A lysine sits among the hydrophobic side chains of one β-sheet face of large ribosomal subunit protein bL21, offering both a charged tip and a long nonpolar stem. This protein, from bacterial candidate phyla, is our target, and the binder is a 118-residue nanobody. Every structure and binding outcome here comes from computational prediction, not measurement.

Target: MSKYAIIETGGKQYRVEEGQPVITERLPDSQAGSKVAFDRVLVIGAEGKTKIGQPYVKGAKVSGTVAAEFKGEKIKVFKYKRKTRQARRRGHRQIYTKTLIQEIRG

Starting nanobody: QWQLVESGGGLVQAGGSLRLSCTASGFTLSSYFAGWYRQTAGNEREWVAFIFVTGFTVYADSVKGRFTISRDNAKNTVYLQMNSLKPEDTAVYYCAAWPAYGPDDYHWGQGTPVTVSS

Co-folded model of the target and the binder:
């Protein structure tokens, strides 16, 4: 069983493993080659052992290097006349950051 | 059909060198970031080195200064030059690649064994 962590960034949680990429919403002030660290670690798991934060595991850090930014598929938002809900955009593409996770410390 | 094939493993004495190759077929590595992992018996796979589309490289601390990852896009191949080998480097070495853009799709090779004798 590979070591993993659950991190929190931008109000969302992500499962990460060392040596694998994670796709998150855009990380501010980052570009390909930027080093990043995630200090908000909710869980660290390894074979037979799990650390659960209250809410964050003390002293834990997940680090990596940004591999790329990319845009997702366009999301079309259509008008609905029946209810008060309104959709106003013709196309929107969410920007994502792909980060290679190098180390889960904790 | 997508494949990664590793080669270049073997038996070498401590202090020696080996060059591993990882050749892709069925897809073009130039739009992927690619890397090497290793696994010893009874242990989890650990990453060793990665090369990004831009040519930027990262290394695990245990191999920094001794290993060099590179790529030759014309040959659709990624290399791992391993110098100053130690018995601790004994492992099966795997190549992996991920697309630079869009959702991930795992591509792993079958591995090439490396044994470093003291």
């Amino acid at each position: 069983m590979s070591k993993y962590a659950i991190i929190e960034t931008g109000g969302k949680q992500y499962r990460v493993e060392e040596g694998q990429p994670v796709i998150t919403e855009r990380l501010p002030d980052s570009q390909a080659g930027s080093k990043v660290a995630f200090d908000r670690v909710l869980v660290i798991g390894a074979e037979g052992k799990t650390k659960i934060g209250q809410p964050y595991v003390k002293g834990a850090k997940v680090s990596g290097t940004v591999a790329a930014e990319f845009k997702g598929e366009k999301i079309k938002v259509f008008k609905y006349k029946r209810k008060t809900r309104q959709a106003r955009r013709r196309g929107h593409r969410q920007i994502y950051t792909k980060t290679l996770i190098q180390e889960i410390r904790g | 059909q997508w494949q990664l094939v590793e080669s270049g493993g073997g038996l070498v004495q401590a202090g020696g060198s080996l060059r591993l190759s990882c050749t892709a077929s069925g897809f073009t590595l130039s739009s992927y970031f690619a890397g090497w992992y290793r696994q010893t018996a009874g242990n989890e796979r650990e990453w060793v080195a990665f090369i990004f589309v831009t040519g930027f490289t990262v290394y695990a601390d245990s191999v920094k200064g001794r290993f060099t990852i590179s790529r030759d896009n014309a040959k659709n191949t990624v290399y791992l030059q391993m110098n100053s080998l130690k018995p601790e480097d004994t492992a099966v070495y795997y190549c992996a690649a991920w697309p630079a853009y869009g959702p991930d799709d795992y591509h792993w090779g079958q591995g090439t064994p490396v044994t470093v004798s003291s």

Numbering runs sequentially along each chain, without an antibody scheme. Our lysine is target Lys98, which starts out hydrogen-bonded to the backbone of binder Pro99 and Gly102 and salt-bridged to binder Asp104. Around it, the target meets the nanobody's three binding loops, CDR1 to CDR3, and part of its framework. Each candidate makes one substitution in the best design so far and is compared with that design.

## Phenylalanine at 103

What's the binding verdict on p.Pro103Phe? Favorable: much stronger predicted binding. Proline in this CDR3 position only grazes target Ile23 and Lys98, whereas phenylalanine lies against target Ile23, Phe70 and Tyr96. Covering that hydrophobic patch apparently outweighs the loss of binder Asp104's salt bridge. We carry Phe103 forward.

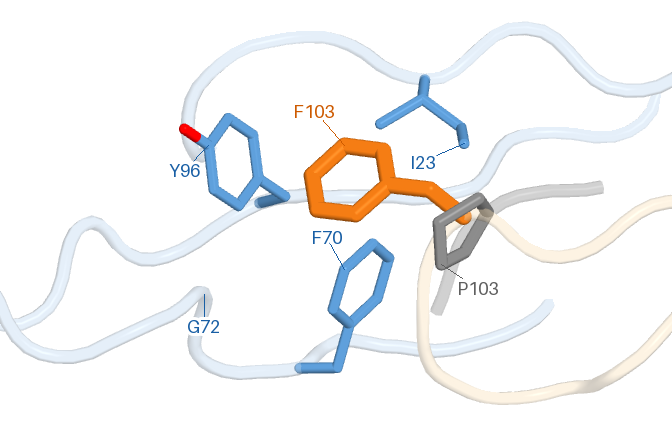
Here is p.Pro103Phe, old side chain gray and new orange, with target Ile23, Phe70 and Tyr96 in blue. In every panel, a dashed line is a polar contact in that particular model; the text follows the consensus of the predictions, so the two can differ.

## Tyrosine at 52

Does p.Phe52Tyr damage binding? It does; predicted binding suffers badly. This CDR2 ring stays against target Thr65, Val66 and Ala67 and gains a hydrogen bond to the Thr65 backbone, but leaves target Leu100. The bond probably cannot repay the lost nonpolar contact.

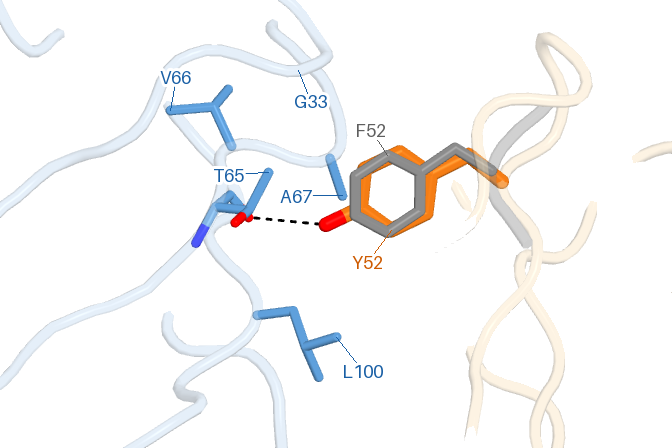
We see p.Phe52Tyr beside target Thr65, Val66, Ala67 and Leu100.

## Serine at 33

How would you describe the impact of p.Phe33Ser? Strongly negative, the prediction says. In CDR1, phenylalanine rests on target Pro21, Ala67 and Lys98, while serine, presumably too small, holds no steady contact. Binder Trp98 also loses target Gln20, which now hydrogen-bonds to binder Tyr106.

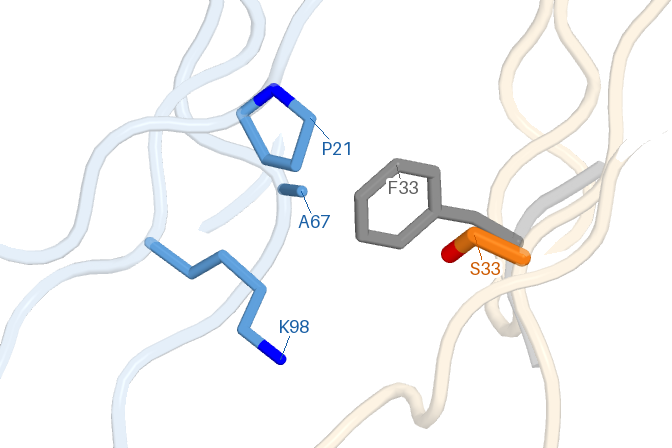
Target Pro21, Ala67 and Lys98 appear with p.Phe33Ser.

## Tyrosine at 58

What's the verdict on p.Val58Tyr? Unfavorable: far weaker modelled binding. Both side chains touch target Thr65 from CDR2, but nearby binder Phe56 loses target Gly33. The larger ring may disturb its neighbor while adding no new partner.

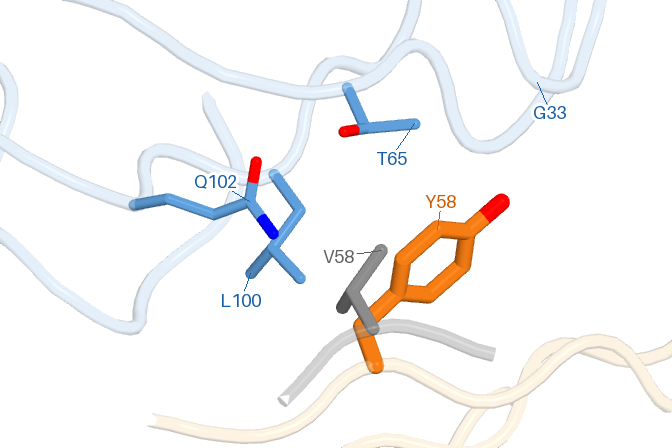
Here is p.Val58Tyr with target Gly33, Thr65, Leu100 and Gln102.

## Tyrosine at 54

Does p.Thr54Tyr harm binding? It doesn't; computed binding is stable. Tyrosine turns a glancing CDR2 contact with target Ala32 into a fuller one, but that loop residue seems to offer little reward. Thr54 stays.

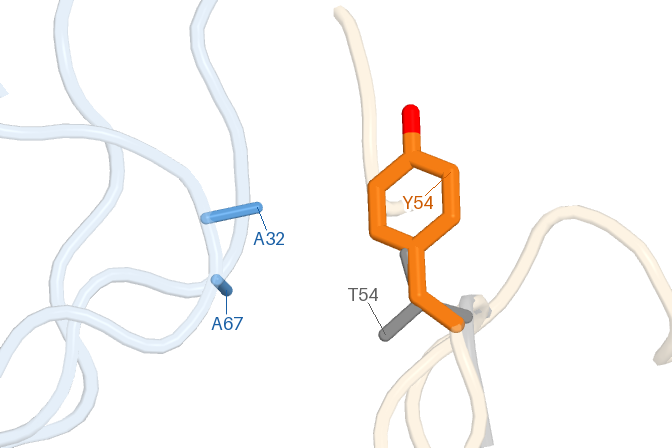
We see p.Thr54Tyr beside target Ala32 and Ala67.

## Aspartate at 33

What impact would you expect from p.Phe33Asp? Negative, by prediction. Aspartate forms a salt bridge with target Lys98 but gives up the ring's nonpolar contacts. Binder Gly102 loses its hydrogen bond to that lysine, although binder Tyr106 gains one to target Gln20. Pairing charges seems a poor trade for covering this surface.

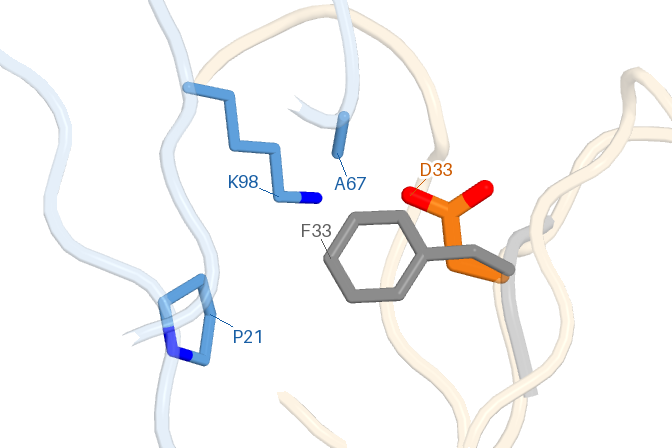
Target Pro21, Ala67 and Lys98 accompany p.Phe33Asp.

## Alanine at 102

What's the binding verdict on p.Gly102Ala? Indifferent: no real change is predicted. This CDR3 residue bonds to target Lys98 through its backbone, which alanine does too. Binder Trp98 slips off target Gln20 at no evident cost. We keep glycine.

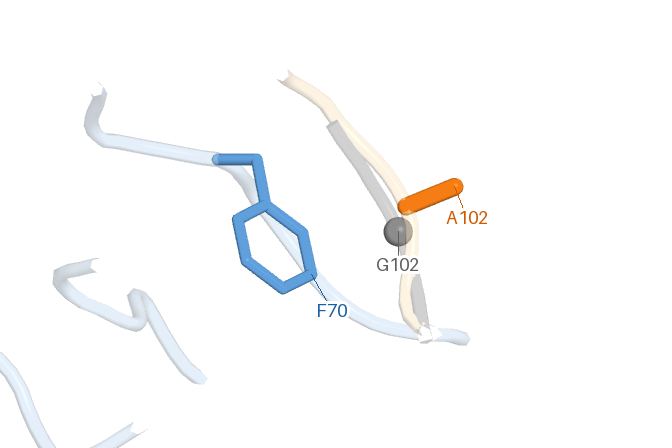
Here is p.Gly102Ala with target Phe70.

## Arginine at 103

Does p.Phe103Arg damage binding? It does; modelled binding suffers. Arginine retains target Ile23 but loses Phe70 and Tyr96. A flexible, charged chain appears to fit those target rings less well than phenylalanine.

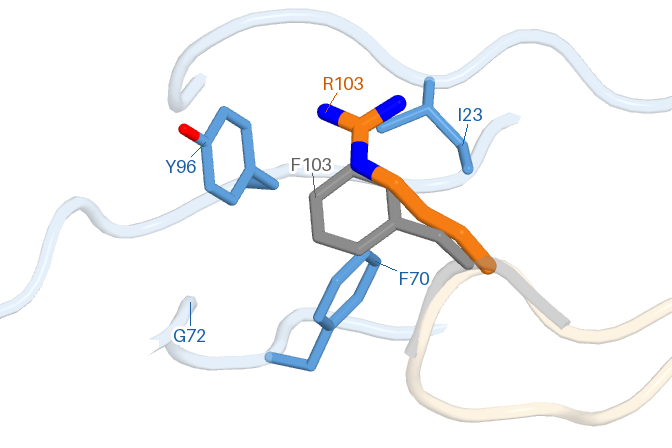
We see p.Phe103Arg beside target Ile23, Phe70 and Tyr96.

## Arginine at 50

How would you describe the effect of p.Phe50Arg? Severely negative, as computed. The CDR2 phenylalanine lies against target Gly19 and Leu100. With arginine, the prediction cannot place the binder reliably, so we have no new contacts to read. Burying a charge there is a plausible cause.

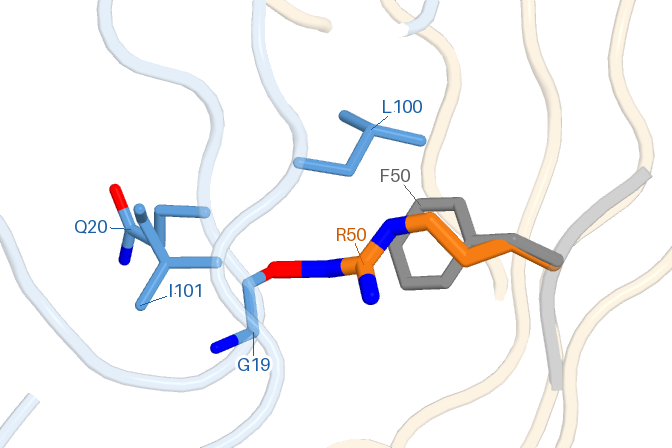
Target Gly19, Gln20 and Leu100 appear with p.Phe50Arg.

## Serine at 103

What's your verdict on p.Phe103Ser? Unfavorable: weaker predicted binding. Serine only brushes target Ile23 and no longer reaches target Phe70 or Tyr96, probably leaving the hydrophobic patch uncovered.

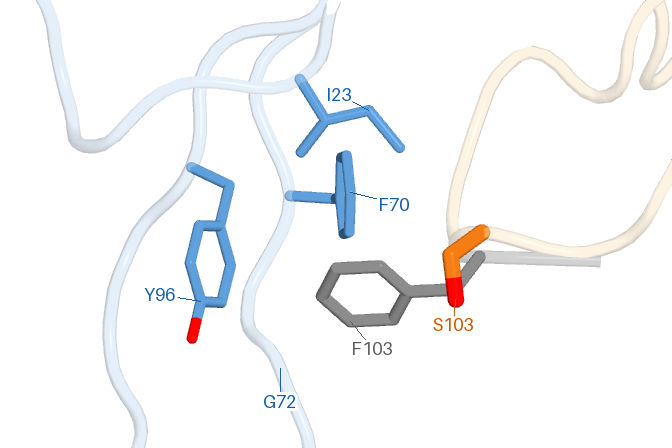
Here is p.Phe103Ser with target Ile23, Phe70 and Tyr96.

## Methionine at 98

Does p.Trp98Met hurt binding? It does; binding is expected to weaken. In CDR3, tryptophan covers target Gln20 and Pro21, while methionine meets target Pro21 and Lys98. Binder Tyr106 picks up target Gln20, Pro21 and a hydrogen bond to the Gly19 backbone, yet this apparently cannot replace the broad ring.

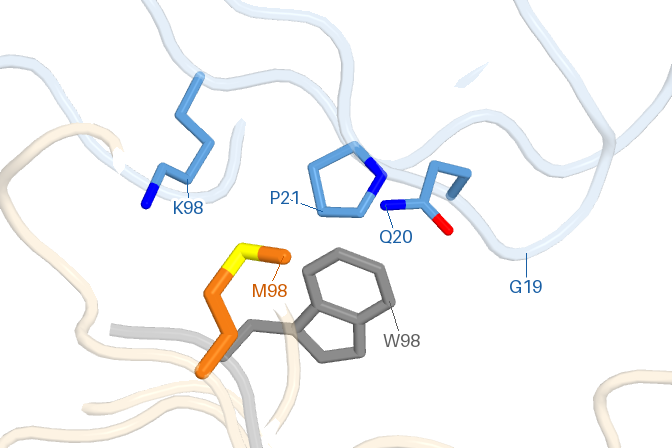
We see p.Trp98Met beside target Gly19, Gln20, Pro21 and Lys98.

## Tryptophan at 33

What impact does p.Phe33Trp have? A strongly negative one, in the prediction. Tryptophan keeps target Pro21 and Ala67 but exchanges target Lys98 for Leu100. Taken with serine and aspartate, this suggests that the position needs phenylalanine's size and shape as well as its nonpolar character.

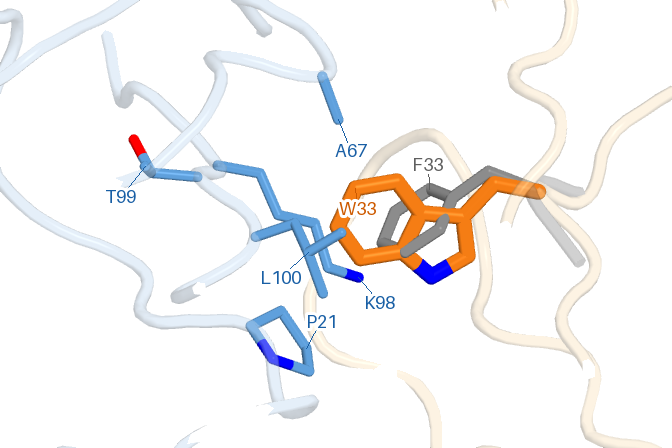
Target Pro21, Ala67, Lys98 and Leu100 accompany p.Phe33Trp.

## Glutamate at 103

What's the verdict on p.Phe103Glu? Unfavorable: weaker computed binding. Glutamate reaches target Ile23 and Phe70 but not Tyr96. Arginine and serine also miss that target tyrosine, so spanning the whole patch may be what matters.

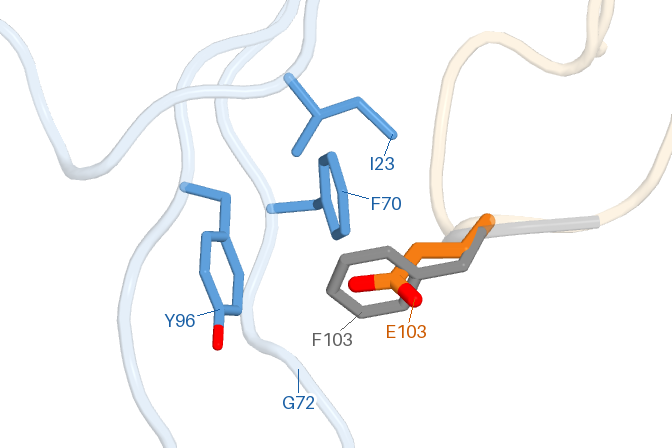
Here is p.Phe103Glu with target Ile23, Phe70 and Tyr96.

## Proline at 50

Does p.Phe50Pro damage binding? It does; predicted binding falls sharply. Proline keeps target Leu100 but not Gly19. Binder Phe33 also loses target Pro21, and binder Trp98 loses target Gln20, suggesting that proline's constrained backbone distorts the wider binding face.

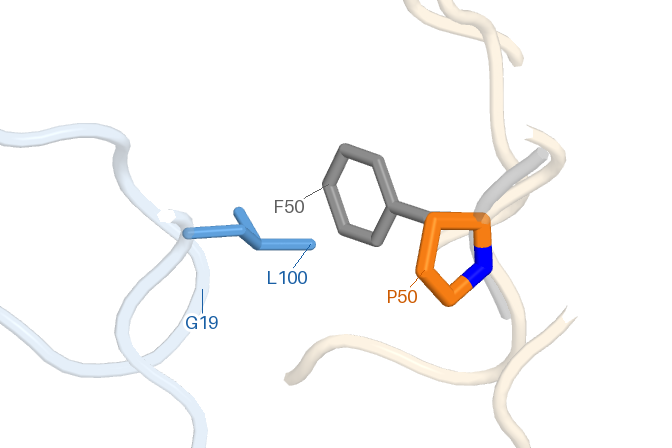
We see p.Phe50Pro beside target Gly19 and Leu100.

## Leucine at 100

How would you describe the impact of p.Ala100Leu? Negative, as modelled. This CDR3 alanine skims target Ala68, Phe70 and Lys98. Leucine settles against target Ala67 and Ala68, while binder Phe56 loses target Gly33. Extra bulk may shift the binder, though the contacts give no clear explanation.

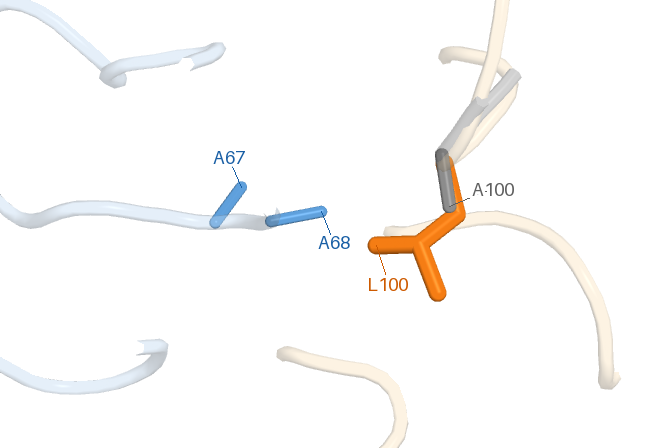
Target Ala67 and Ala68 appear with p.Ala100Leu.

## Asparagine at 50

What's the binding verdict on p.Phe50Asn? Unfavorable: far weaker predicted binding. Asparagine holds target Leu100 but loses Gly19, and the binder's framework Trp47 loses both target Glu18 and its hydrogen bond to the target Gln102 backbone. Like arginine and proline, asparagine lacks the aromatic ring that seems to seat this region.

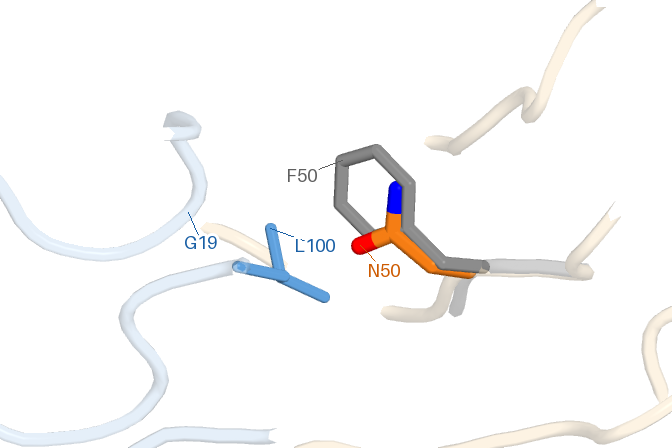
Here is p.Phe50Asn with target Gly19 and Leu100.

## Leucine at 56

Does p.Phe56Leu damage binding? It doesn't; predicted binding improves. In CDR2, leucine keeps target Gly33 and lets go of target Thr65. The contacts alone don't explain the gain, though a smaller side chain may fit more easily. Leu56 joins Phe103 in the best design so far.

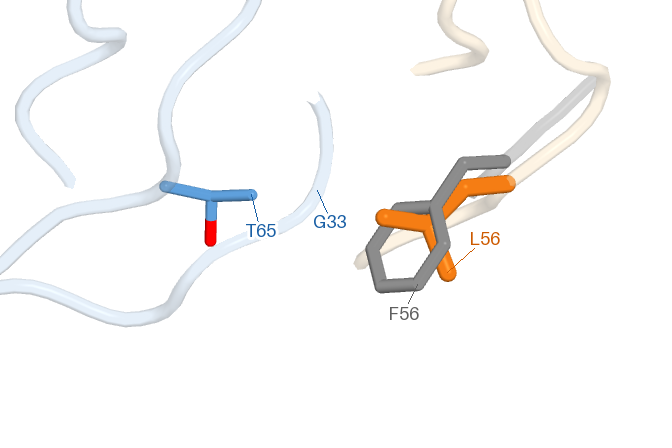
We see p.Phe56Leu beside target Gly33 and Thr65.

## Asparagine at 54

What impact would you expect from p.Thr54Asn? Negligible, by prediction. Threonine grazes target Ala32, and asparagine makes similarly light contact with target Ala32 and Gly33. Binder Glu44 gains a hydrogen bond to the target Ser2 backbone without evident benefit. Thr54 stays.

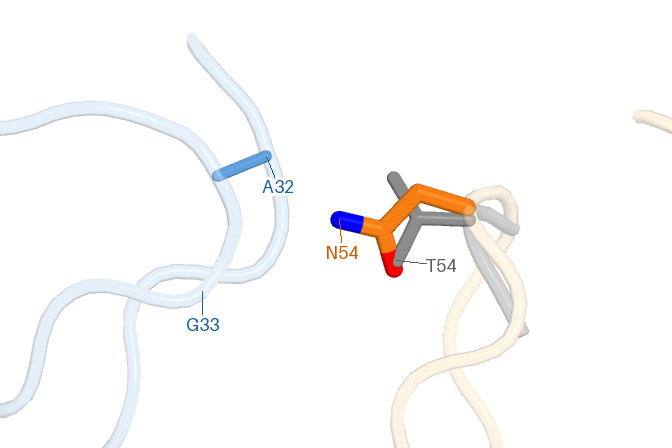
Target Ala32 and Gly33 accompany p.Thr54Asn.

## Methionine at 98, with Leu56

What's the verdict on p.Trp98Met now that the binder carries Leu56? Unfavorable: weaker modelled binding. Methionine again trades target Gln20 for Lys98, and binder Tyr106 again engages target Gly19, Gln20 and Pro21. The preference for tryptophan seems to hold with either residue at 56.

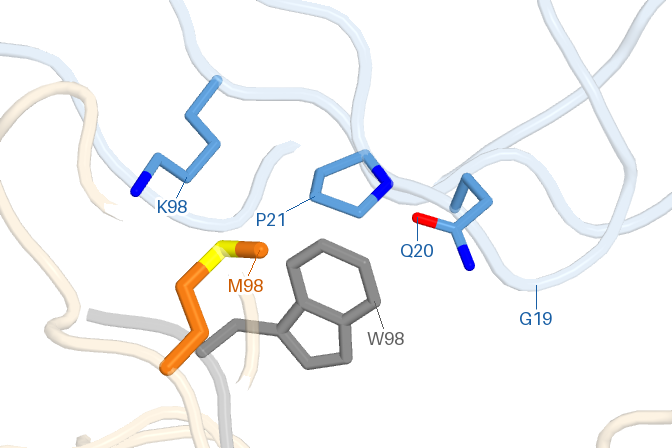
Here is p.Trp98Met with target Gly19, Gln20, Pro21 and Lys98.

## What does this target want?

The best design overall carries p.Phe56Leu and p.Pro103Phe. It is predicted to bind far better than the starting nanobody, through a confidently modelled interface.

Final nanobody: QWQLVESGGGLVQAGGSLRLSCTASGFTLSSYFAGWYRQTAGNEREWVAFIFVTGLTVYADSVKGRFTISRDNAKNTVYLQMNSLKPEDTAVYYCAAWPAYGFDDYHWGQGTPVTVSS

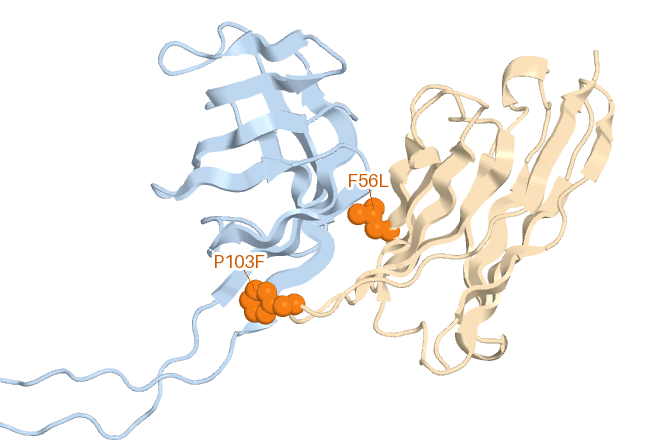
The whole complex shows the target in pale blue and the binder in pale orange, with p.Phe56Leu and p.Pro103Phe as orange spheres.

The predictions favor well-fitted aromatic rings across the target's strands. Binder Phe103 brings the largest gain, covering target Ile23, Phe70 and Tyr96. Binder Phe33 covers target Pro21, Ala67 and Lys98, binder Phe50 and Phe52 share target Leu100, and binder Trp98 lies over target Gln20 and Pro21. Every replacement tried for these rings weakens predicted binding. Our target lysine seems well served by a neighboring ring and backbone hydrogen bonds from binder Pro99 and Gly102, with no salt bridge required.

Elsewhere on the binder, the predictions favor modest nonpolar side chains: leucine over phenylalanine at 56, valine over tyrosine at 58, and alanine over leucine at 100. Positions 54 and 102 tolerate the substitutions tried without benefiting. What the predictions advise against is trading a fitted ring for a charge or a small polar group, putting proline at 50, or enlarging the rings at 33 and 52, where even a close aromatic relative is a poor substitute for phenylalanine.